Mutations in a minibinder against TsaE

The binder covers a patch of helices and adjoining loops on the tRNA threonylcarbamoyladenosine biosynthesis protein TsaE, where leucines, prolines and a tyrosine lie among acidic side chains. It is a 70-residue minibinder that faces this surface with helices 1 and 3.

Target sequence: MKLTFSYDELPEAARRFWETFPDKQVFALDGEMGAGKTTFVKALCAAQGVEDATASPTFSIINEYRFKNGGQQERIIYHLDLYRLRSLEEAAGAGVEDCLYHPDAICFVEWPEIIEPLLPADTVYVFLSVTPDQKRRIVAGSARPGDLTPSPQ

Starting binder sequence: SQEEKDREILKLFDLIMKRQLKRAKGKGKDTRFVKEILRRIRNGKKNIKEFDEESLRRLKAEFRERLKNA

Here is the predicted structure of the unmutated complex.
């Protein structure tokens, strides 16, 4: 999928994203600093029914959201932000593979490069950029592991 | 280089499979499959220059399958 949107269109962009990938669980987000990756993840979470107050404290590289979306079953979203990850040992110690291979959870990974080899084969790759007129552009598609780092400039 | 990337991949796999081995031992579960994957990872690290692309591809597939079914 390809979308260009302004900040006020973010809820509609999130709805279209989920309509495109209704059965996908793992999303690898890449793009330059300040491209809006975290803001987009929050919008995707909100579209799933996550409330701002349900976020777990960020004592590690993993944020967990537990919520119910009109159903009886509790759902989980993991949000991994690997920007400050210093080593593969830290990633392994945090148990990132448990998030990526959870049978029922949705998992968002910002700055996925260092753990690219761990990503499931059906991972959706999402590239965020800023347009010259200060809109946001996403390009999202099939799992091609070698295409995680588009030029940010 | 591709060799440097392969080394990083194998290092990451080693770290994670050691964790999987600890968990299986702690729960009294069968460790044979995890130990075999670890053996292949370590053989790849030891013989990285002779580790062909097909062998790495198969190892990645087995590693991912273990994590999927863990």
């Amino acid at each position: 999928m390809k979308l260009t949107f302004s900040y006020d269109e973010l809820p509609e962009a999130a709805r279209r994203f989920w309509e495109t990938f209704p059965d996908k669980q793992v999303f690898a987000l890449d793009g330059e600093m300040g491209a809006g990756k975290t803001t987009f993840v929050k919008a995707l979470c909100a579209a799933q029914g996550v409330e701002d107050a349900t976020a777990s404290p960020t004592f590690s590289i993993i944020n967990e959201y537990r919520f119910k979306n009109g159903g009886q079953q509790e759902r989980i979203i993991y949000h991994l932000d690997l920007y400050r990850l210093r080593s593969l040992e830290e990633a392994a110690g945090a148990g990132v593979e448990d998030c990526l291979y959870h049978p029922d959870a949705i998992c968002f990974v910002e700055w996925p490069e260092i753990i690219e080899p761990l990503l499931p084969a059906d991972t959706v790759y999402v590239f965020l950029s800023v347009t010259p007129d200060q809109k946001r552009r996403i390009v999202a598609g099939s799992a091609r592991p070698g295409d995680l780092t588009p030029s940010p400039q | 280089s591709q060799e440097e990337k392969d080394r990083e991949i194998l290092k990451l796999f080693d770290l994670i499979m050691k964790r999987q081995l600890k968990r299986a031992k702690g729960k009294g579960k069968d460790t044979r499959f995890v130990k075999e994957i670890l053996r292949r990872i370590r053989n790849g690290k030891k013989n990285i220059k002779e580790f062909d692309e097909e062998s790495l591809r198969r190892l990645k597939a087995e590693f991912r399958e273990r994590l999927k079914n863990a």

All structures and changes in binding here come from computation, not measurement. Each variant is compared with the parent sequence, meaning the best design so far, and mutations are always in the binder.

1. What does F13A+L67Y do? In the starting binder, F13 on helix 1 rests on target P117, and L67 on helix 3 lies against target E97 and Y101. Result: The pair is predicted to impair binding greatly, and no reliable bound structure emerges. Lost packing at 13 or crowding at 67 could be responsible.

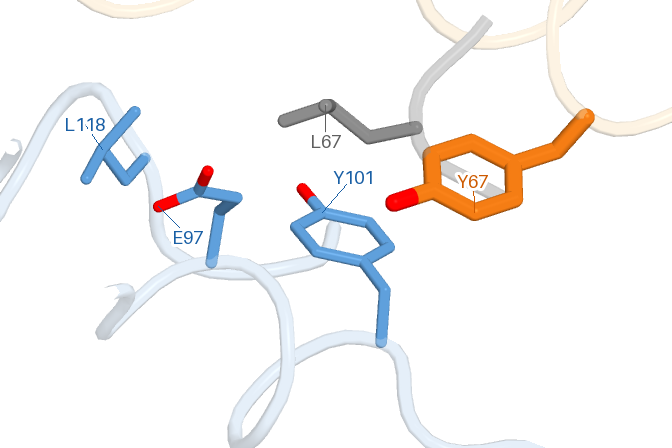
L67Y laid onto the parent's pose, with the old side chain gray, the new one orange and target E97, Y101 and L118 blue. These views use one predicted model apiece and draw its polar contacts as dashes; some don't hold up in repeat predictions, and the text doesn't count them.

2. How does L67M fare alone, replacing the leucine that meets target E97 and Y101? Result: It is predicted to improve binding greatly and joins the parent sequence. Methionine keeps both partners, while binder K60 gains a salt bridge to target E116, and binder F63 and R64 gain packing against target Y101 and A121, respectively. The flexible, unbranched side chain may let helix 3 settle more closely.

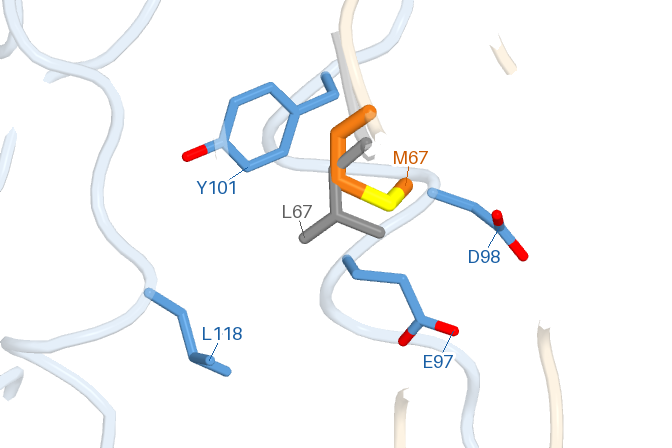
L67M beside target E97, D98, Y101 and L118.

3. What follows from R64W? This helix 3 arginine hydrogen-bonds to the backbone of target L119 and touches A121. Result: A large loss of binding is predicted. Tryptophan keeps A121 and both packs against and hydrogen-bonds to target Y101, but the L119 bond disappears, and binder K11 and L15 leave target L88. The bulky ring probably shifts the binder.

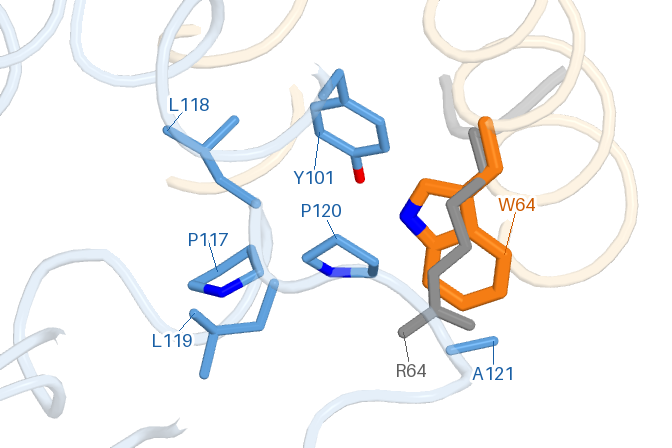
R64W with target Y101, L119 and A121.

4. What happens with R23G, at a helix 1 arginine that forms a salt bridge with target D98? Result: The mutation is predicted to impair binding severely, leaving the binder's placement uncertain. Glycine cannot pair with the aspartate and tends to destabilize helices, and either effect may contribute.

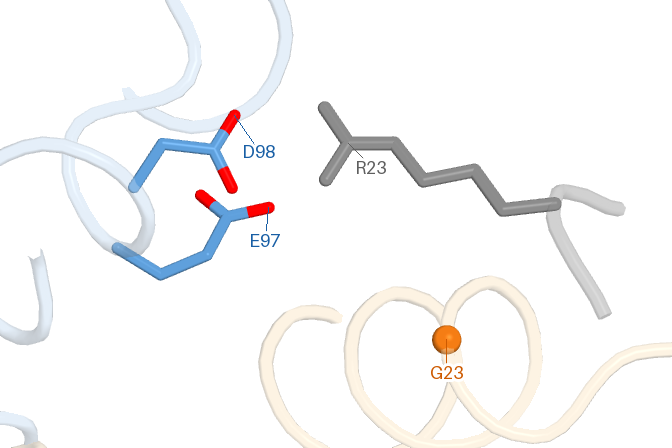
R23G laid onto the parent's pose, near target E97 and D98.

5. How does Q20R compare? The helix 1 glutamine only grazes target E97 and D98. Result: It is predicted to impair binding, although the arginine forms salt bridges with both acids. The contacts do not explain this, though competition with binder R19 and R23 for the same acids is possible.

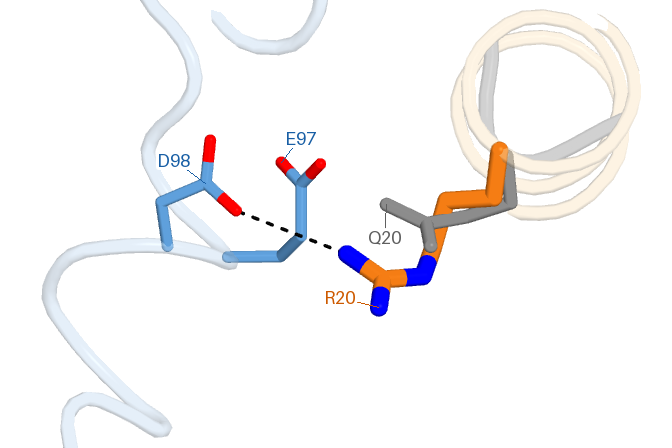
Q20R facing target E97 and D98.

6. What is the effect of L12A+R64M? L12 on helix 1 contacts target L88 and L118, while R64 engages the target's L119 backbone and A121. Result: Predicted binding is about the same, and the parent sequence stays. Alanine retains only L88, and methionine only A121. Binder E8 and I9 gain contacts with L88 as K11 and L15 lose theirs, and binder F13 leaves target P117. The gains may offset the losses.

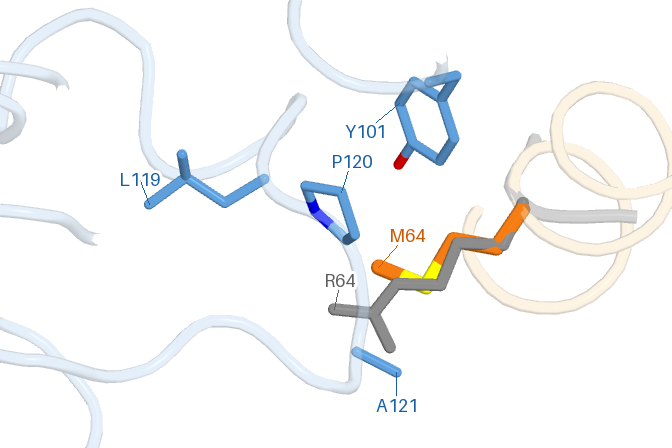
R64M near target Y101, L119 and A121.

7. What about Q20Y+R64Q, which changes the glutamine skirting target E97 and D98 and the arginine bonded to target L119? Result: Together they are predicted to impair binding greatly, with no dependable model of the complex. Tyrosine may fit poorly beside the acids, but this variant cannot separate the two mutations.

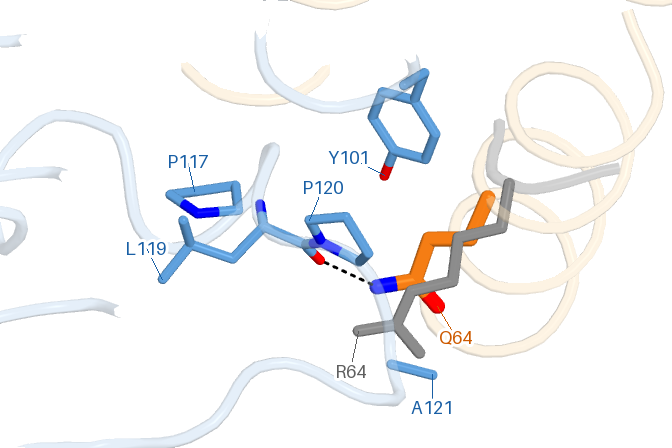
R64Q with target Y101, P117, L119 and A121.

8. How does L12F+L15R fare? Both helix 1 leucines touch target L88, with L12 also reaching L118 and L15 reaching E89 and A92. Result: Modelled binding is much weaker. Phenylalanine adds target A91 and A92, and arginine forms a salt bridge and a backbone hydrogen bond with E89. However, binder K11 loses L88 and its own E89 salt bridge, suggesting that the larger residues displace existing interactions.

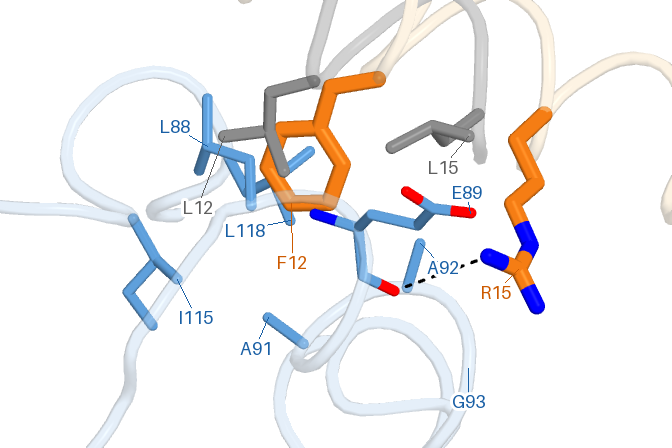
L12F+L15R among target L88, E89, A91, A92 and L118.

9. What does Q20Y+R64N do? Again, Q20 lies at the edge of target E97 and D98, and R64 contacts target L119 and A121. Result: This pair is predicted to impair binding sharply, and the binder cannot be placed reliably. Suspicion falls on Q20Y, shared with variant 7, although both variants also remove R64.

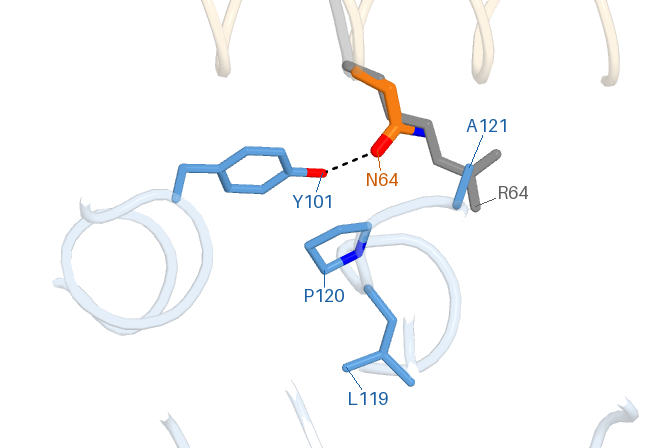
R64N beside target Y101, L119 and A121.

10. What comes of L12I+L15Q, at the two leucines that together cover target L88, E89, A92 and L118? Result: The variant is predicted to impair binding. Isoleucine contacts L88, E89 and A92 but not L118, glutamine only brushes E89, and binder K11 loses L88. Reduced nonpolar coverage is a plausible cause.

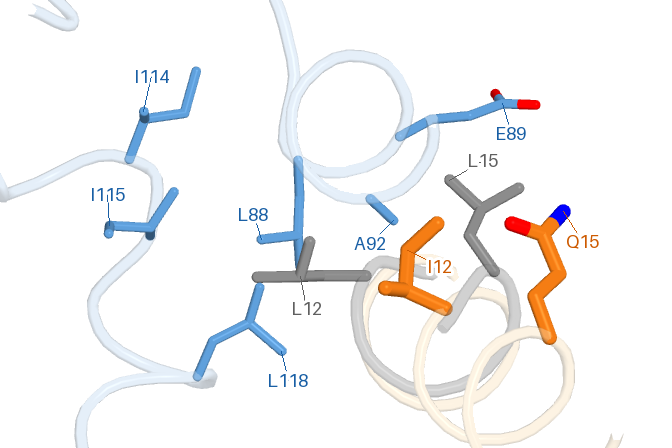
L12I+L15Q with target L88, E89, A92 and L118.

11. How does K60Q compare? This helix 3 lysine pairs with target E116 and leans on P117. Result: Computed binding is essentially unchanged, so the parent sequence keeps lysine. Glutamine hydrogen-bonds to the P117 backbone, which may compensate for the missing salt bridge.

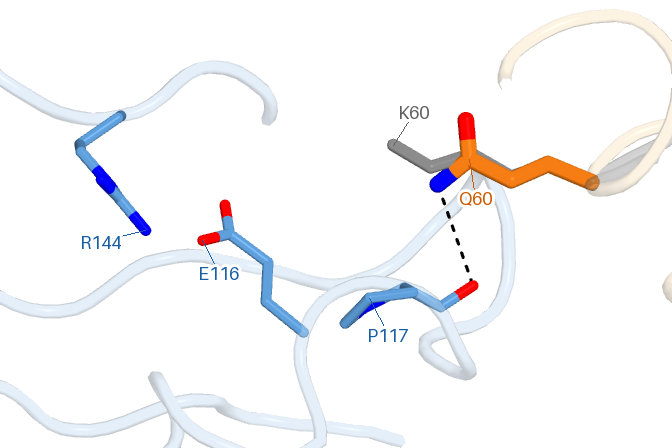
K60Q near target E116, P117 and R144.

12. What happens when K60M replaces that same partner of target E116 and P117? Result: It is predicted to impair binding greatly. Methionine makes only glancing contact with target Y101 and L118. Binder R57 takes over E116 and P117, while binder R19, F63 and R64 lose their respective contacts with target A92, L118 and L119. A polar group at 60 may help hold the binder in position.

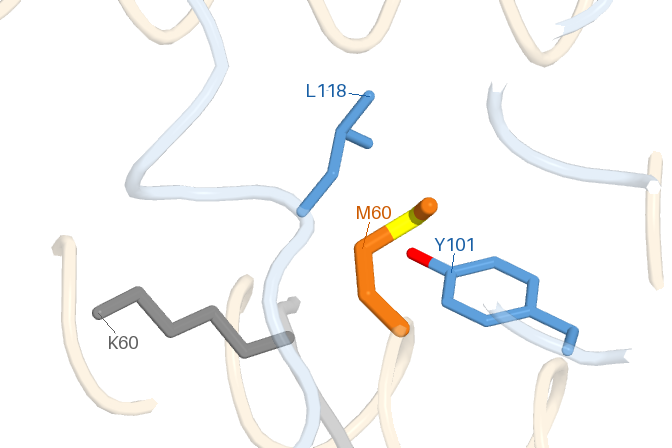
K60M near target Y101 and L118, with the parent laid onto the variant's pose.

13. What is the effect of E8A+L12V? On helix 1, E8 scarcely reaches target L88, while L12 sits against L88 and L118. Result: The pair is predicted to improve binding, and both mutations enter the parent sequence. Valine contacts target L88, E89 and A92, and alanine remains peripheral. Binder K68 gains a salt bridge to target D122, though K11 and L15 lose some packing. Removing a negative charge near E89 may help, as may the compact valine, but neither is tested alone.

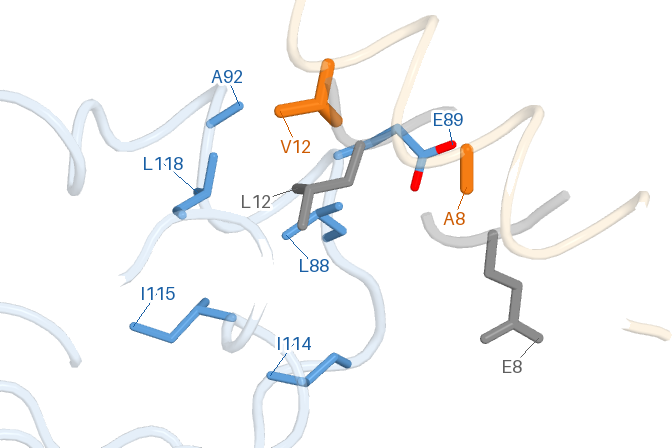
E8A+L12V beside target L88, E89, A92 and L118.

14. What about R19I+R23H? On helix 1, R19 bonds to the target's A92 backbone and pairs with E97, while R23 pairs with target D98. Result: Predicted binding falls steeply, and no trustworthy bound arrangement is found. Neither replacement offers arginine's reach or steady positive charge, which probably leaves the acids without partners.

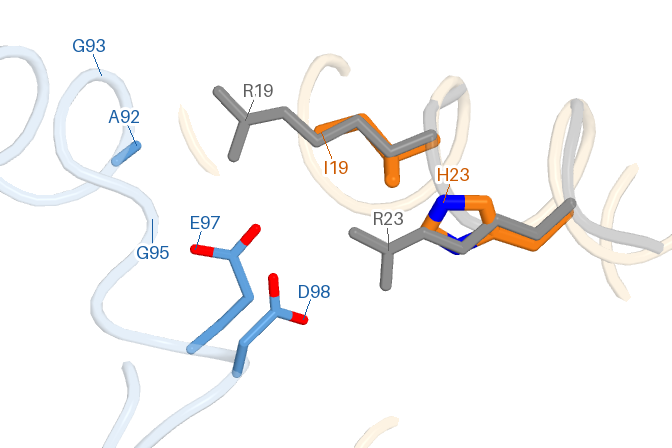
R19I+R23H laid onto the parent's pose, with target A92, E97 and D98.

15. How does R64Q+R66Q fare? R64 contacts target L119 and A121, whereas R66, also on helix 3, has no consistent target partner. Result: Little change in binding is predicted, and neither mutation is kept. Q64 preserves the L119 backbone bond and A121 packing, Q66 stays unengaged, and binder K60 adds a bond to the target's E116 backbone. Charge at 64 seems dispensable, which further implicates Q20Y in variant 7.

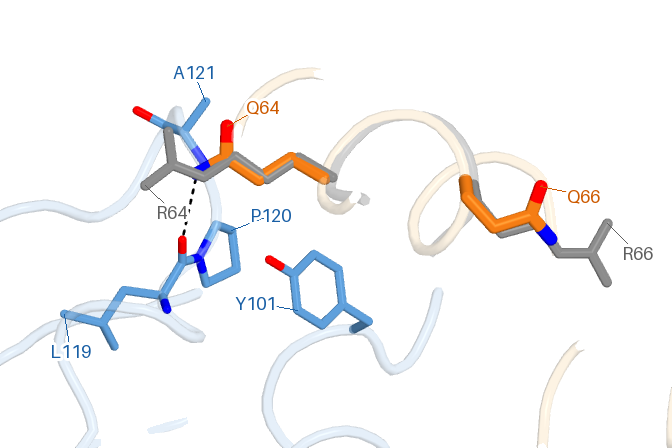
R64Q+R66Q with target Y101, L119 and A121.

16. What follows from I9V+F63P? I9 on helix 1 touches target P117, and F63 on helix 3 lies against target Y101 and L118. Result: The combination is predicted to impair binding severely and yields no credible complex. Proline removes the aromatic ring and probably disrupts helix 3, although I9V may contribute.

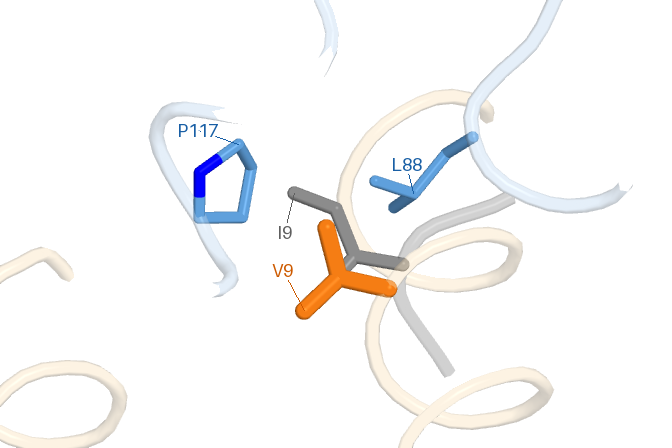
I9V near target L88 and P117.

17. What does K11E+R64Q do? K11 on helix 1 rests against target E89, and R64 meets target L119 and A121. Result: Binding is expected to stay about level, and the parent sequence stands. E11 makes no lasting target contact, while Q64 again keeps both partners. K11 therefore seems to contribute little in this parent.

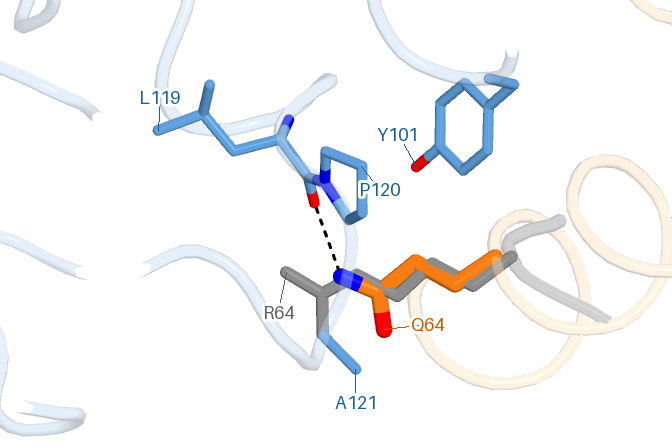
R64Q beside target Y101, L119, P120 and A121.

18. How does A8F+R23K compare? A8 lightly touches target L88 and E89, and R23 forms the salt bridge with target D98. Result: The variant is predicted to impair binding greatly. Phenylalanine packs against target L88 and I114 and lysine keeps the bridge, while binder K68 loses target Y101. These contacts hardly explain so large an effect, which could stem from bulk at 8 or lysine's different geometry at 23.

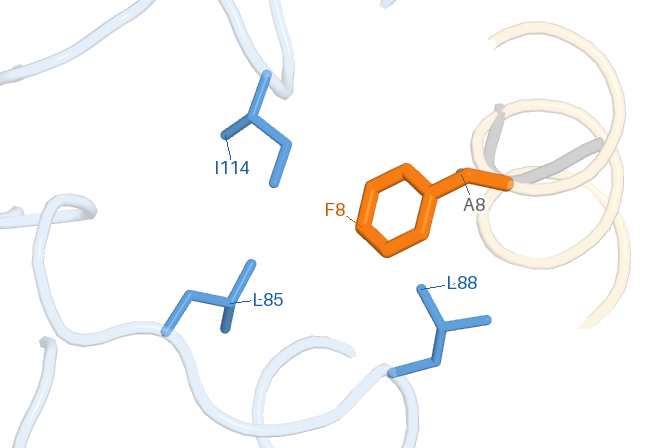
A8F near target L85, L88 and I114, with the parent laid onto the variant's pose.

19. What happens with F13Y+L56Y? F13 lies on target P117 and L118, while L56 on helix 3 has no regular target contact. Result: The pair is predicted to improve binding, and both mutations are kept. Y13 retains the packing and adds a hydrogen bond to the P117 backbone. Y56 hydrogen-bonds to target E116 and rests on P117. Either tyrosine, or both, may help by combining a ring with a hydroxyl group.

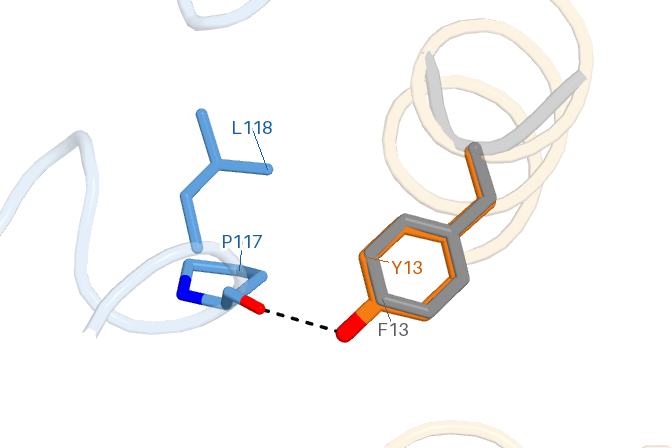
F13Y against target P117 and L118.

The best design overall is variant 19, which carries E8A+L12V+F13Y+L56Y+L67M. It is predicted to bind far better than the starting binder, and its interface is modelled with confidence.

Final binder sequence: SQEEKDRAILKVYDLIMKRQLKRAKGKGKDTRFVKEILRRIRNGKKNIKEFDEESYRRLKAEFRERMKNA

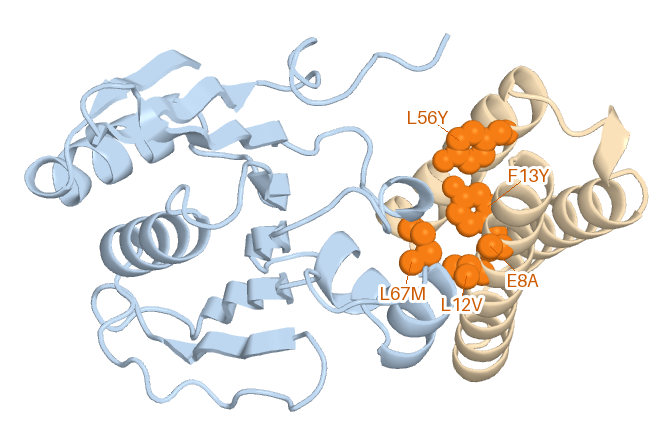
The final complex, with the target pale blue, the binder pale orange and side chains that differ from the start as orange spheres.

Against this target, the predictions favor nonpolar packing bordered by well-placed positive charges. Binder I9, Y13, I16 and F63 cover target P117 and L118, and V12 sits against target L88, E89 and A92. Methionine at 67, against target E97 and Y101, is the only mutation predicted to improve binding on its own. Small residues at 8 and 12 are favored as a pair, as are tyrosines at 13 and 56, which add hydrogen bonds around target E116 and P117.

For polar contacts, the predictions favor arginines at binder positions 19 and 23, facing target E97 and D98, with binder K68 reaching target D122. Position 60 accepts lysine or glutamine, and position 64 arginine or glutamine, either of which bonds to the target's L119 backbone. The predictions argue against glycine at 23, methionine at 60, tryptophan at 64 and an extra arginine at 20, despite its salt bridges. Less certainly, because these come in pairs, they also disfavor bulky residues at 8 and 12, polar residues at 15, tyrosine at 20 and proline at 63.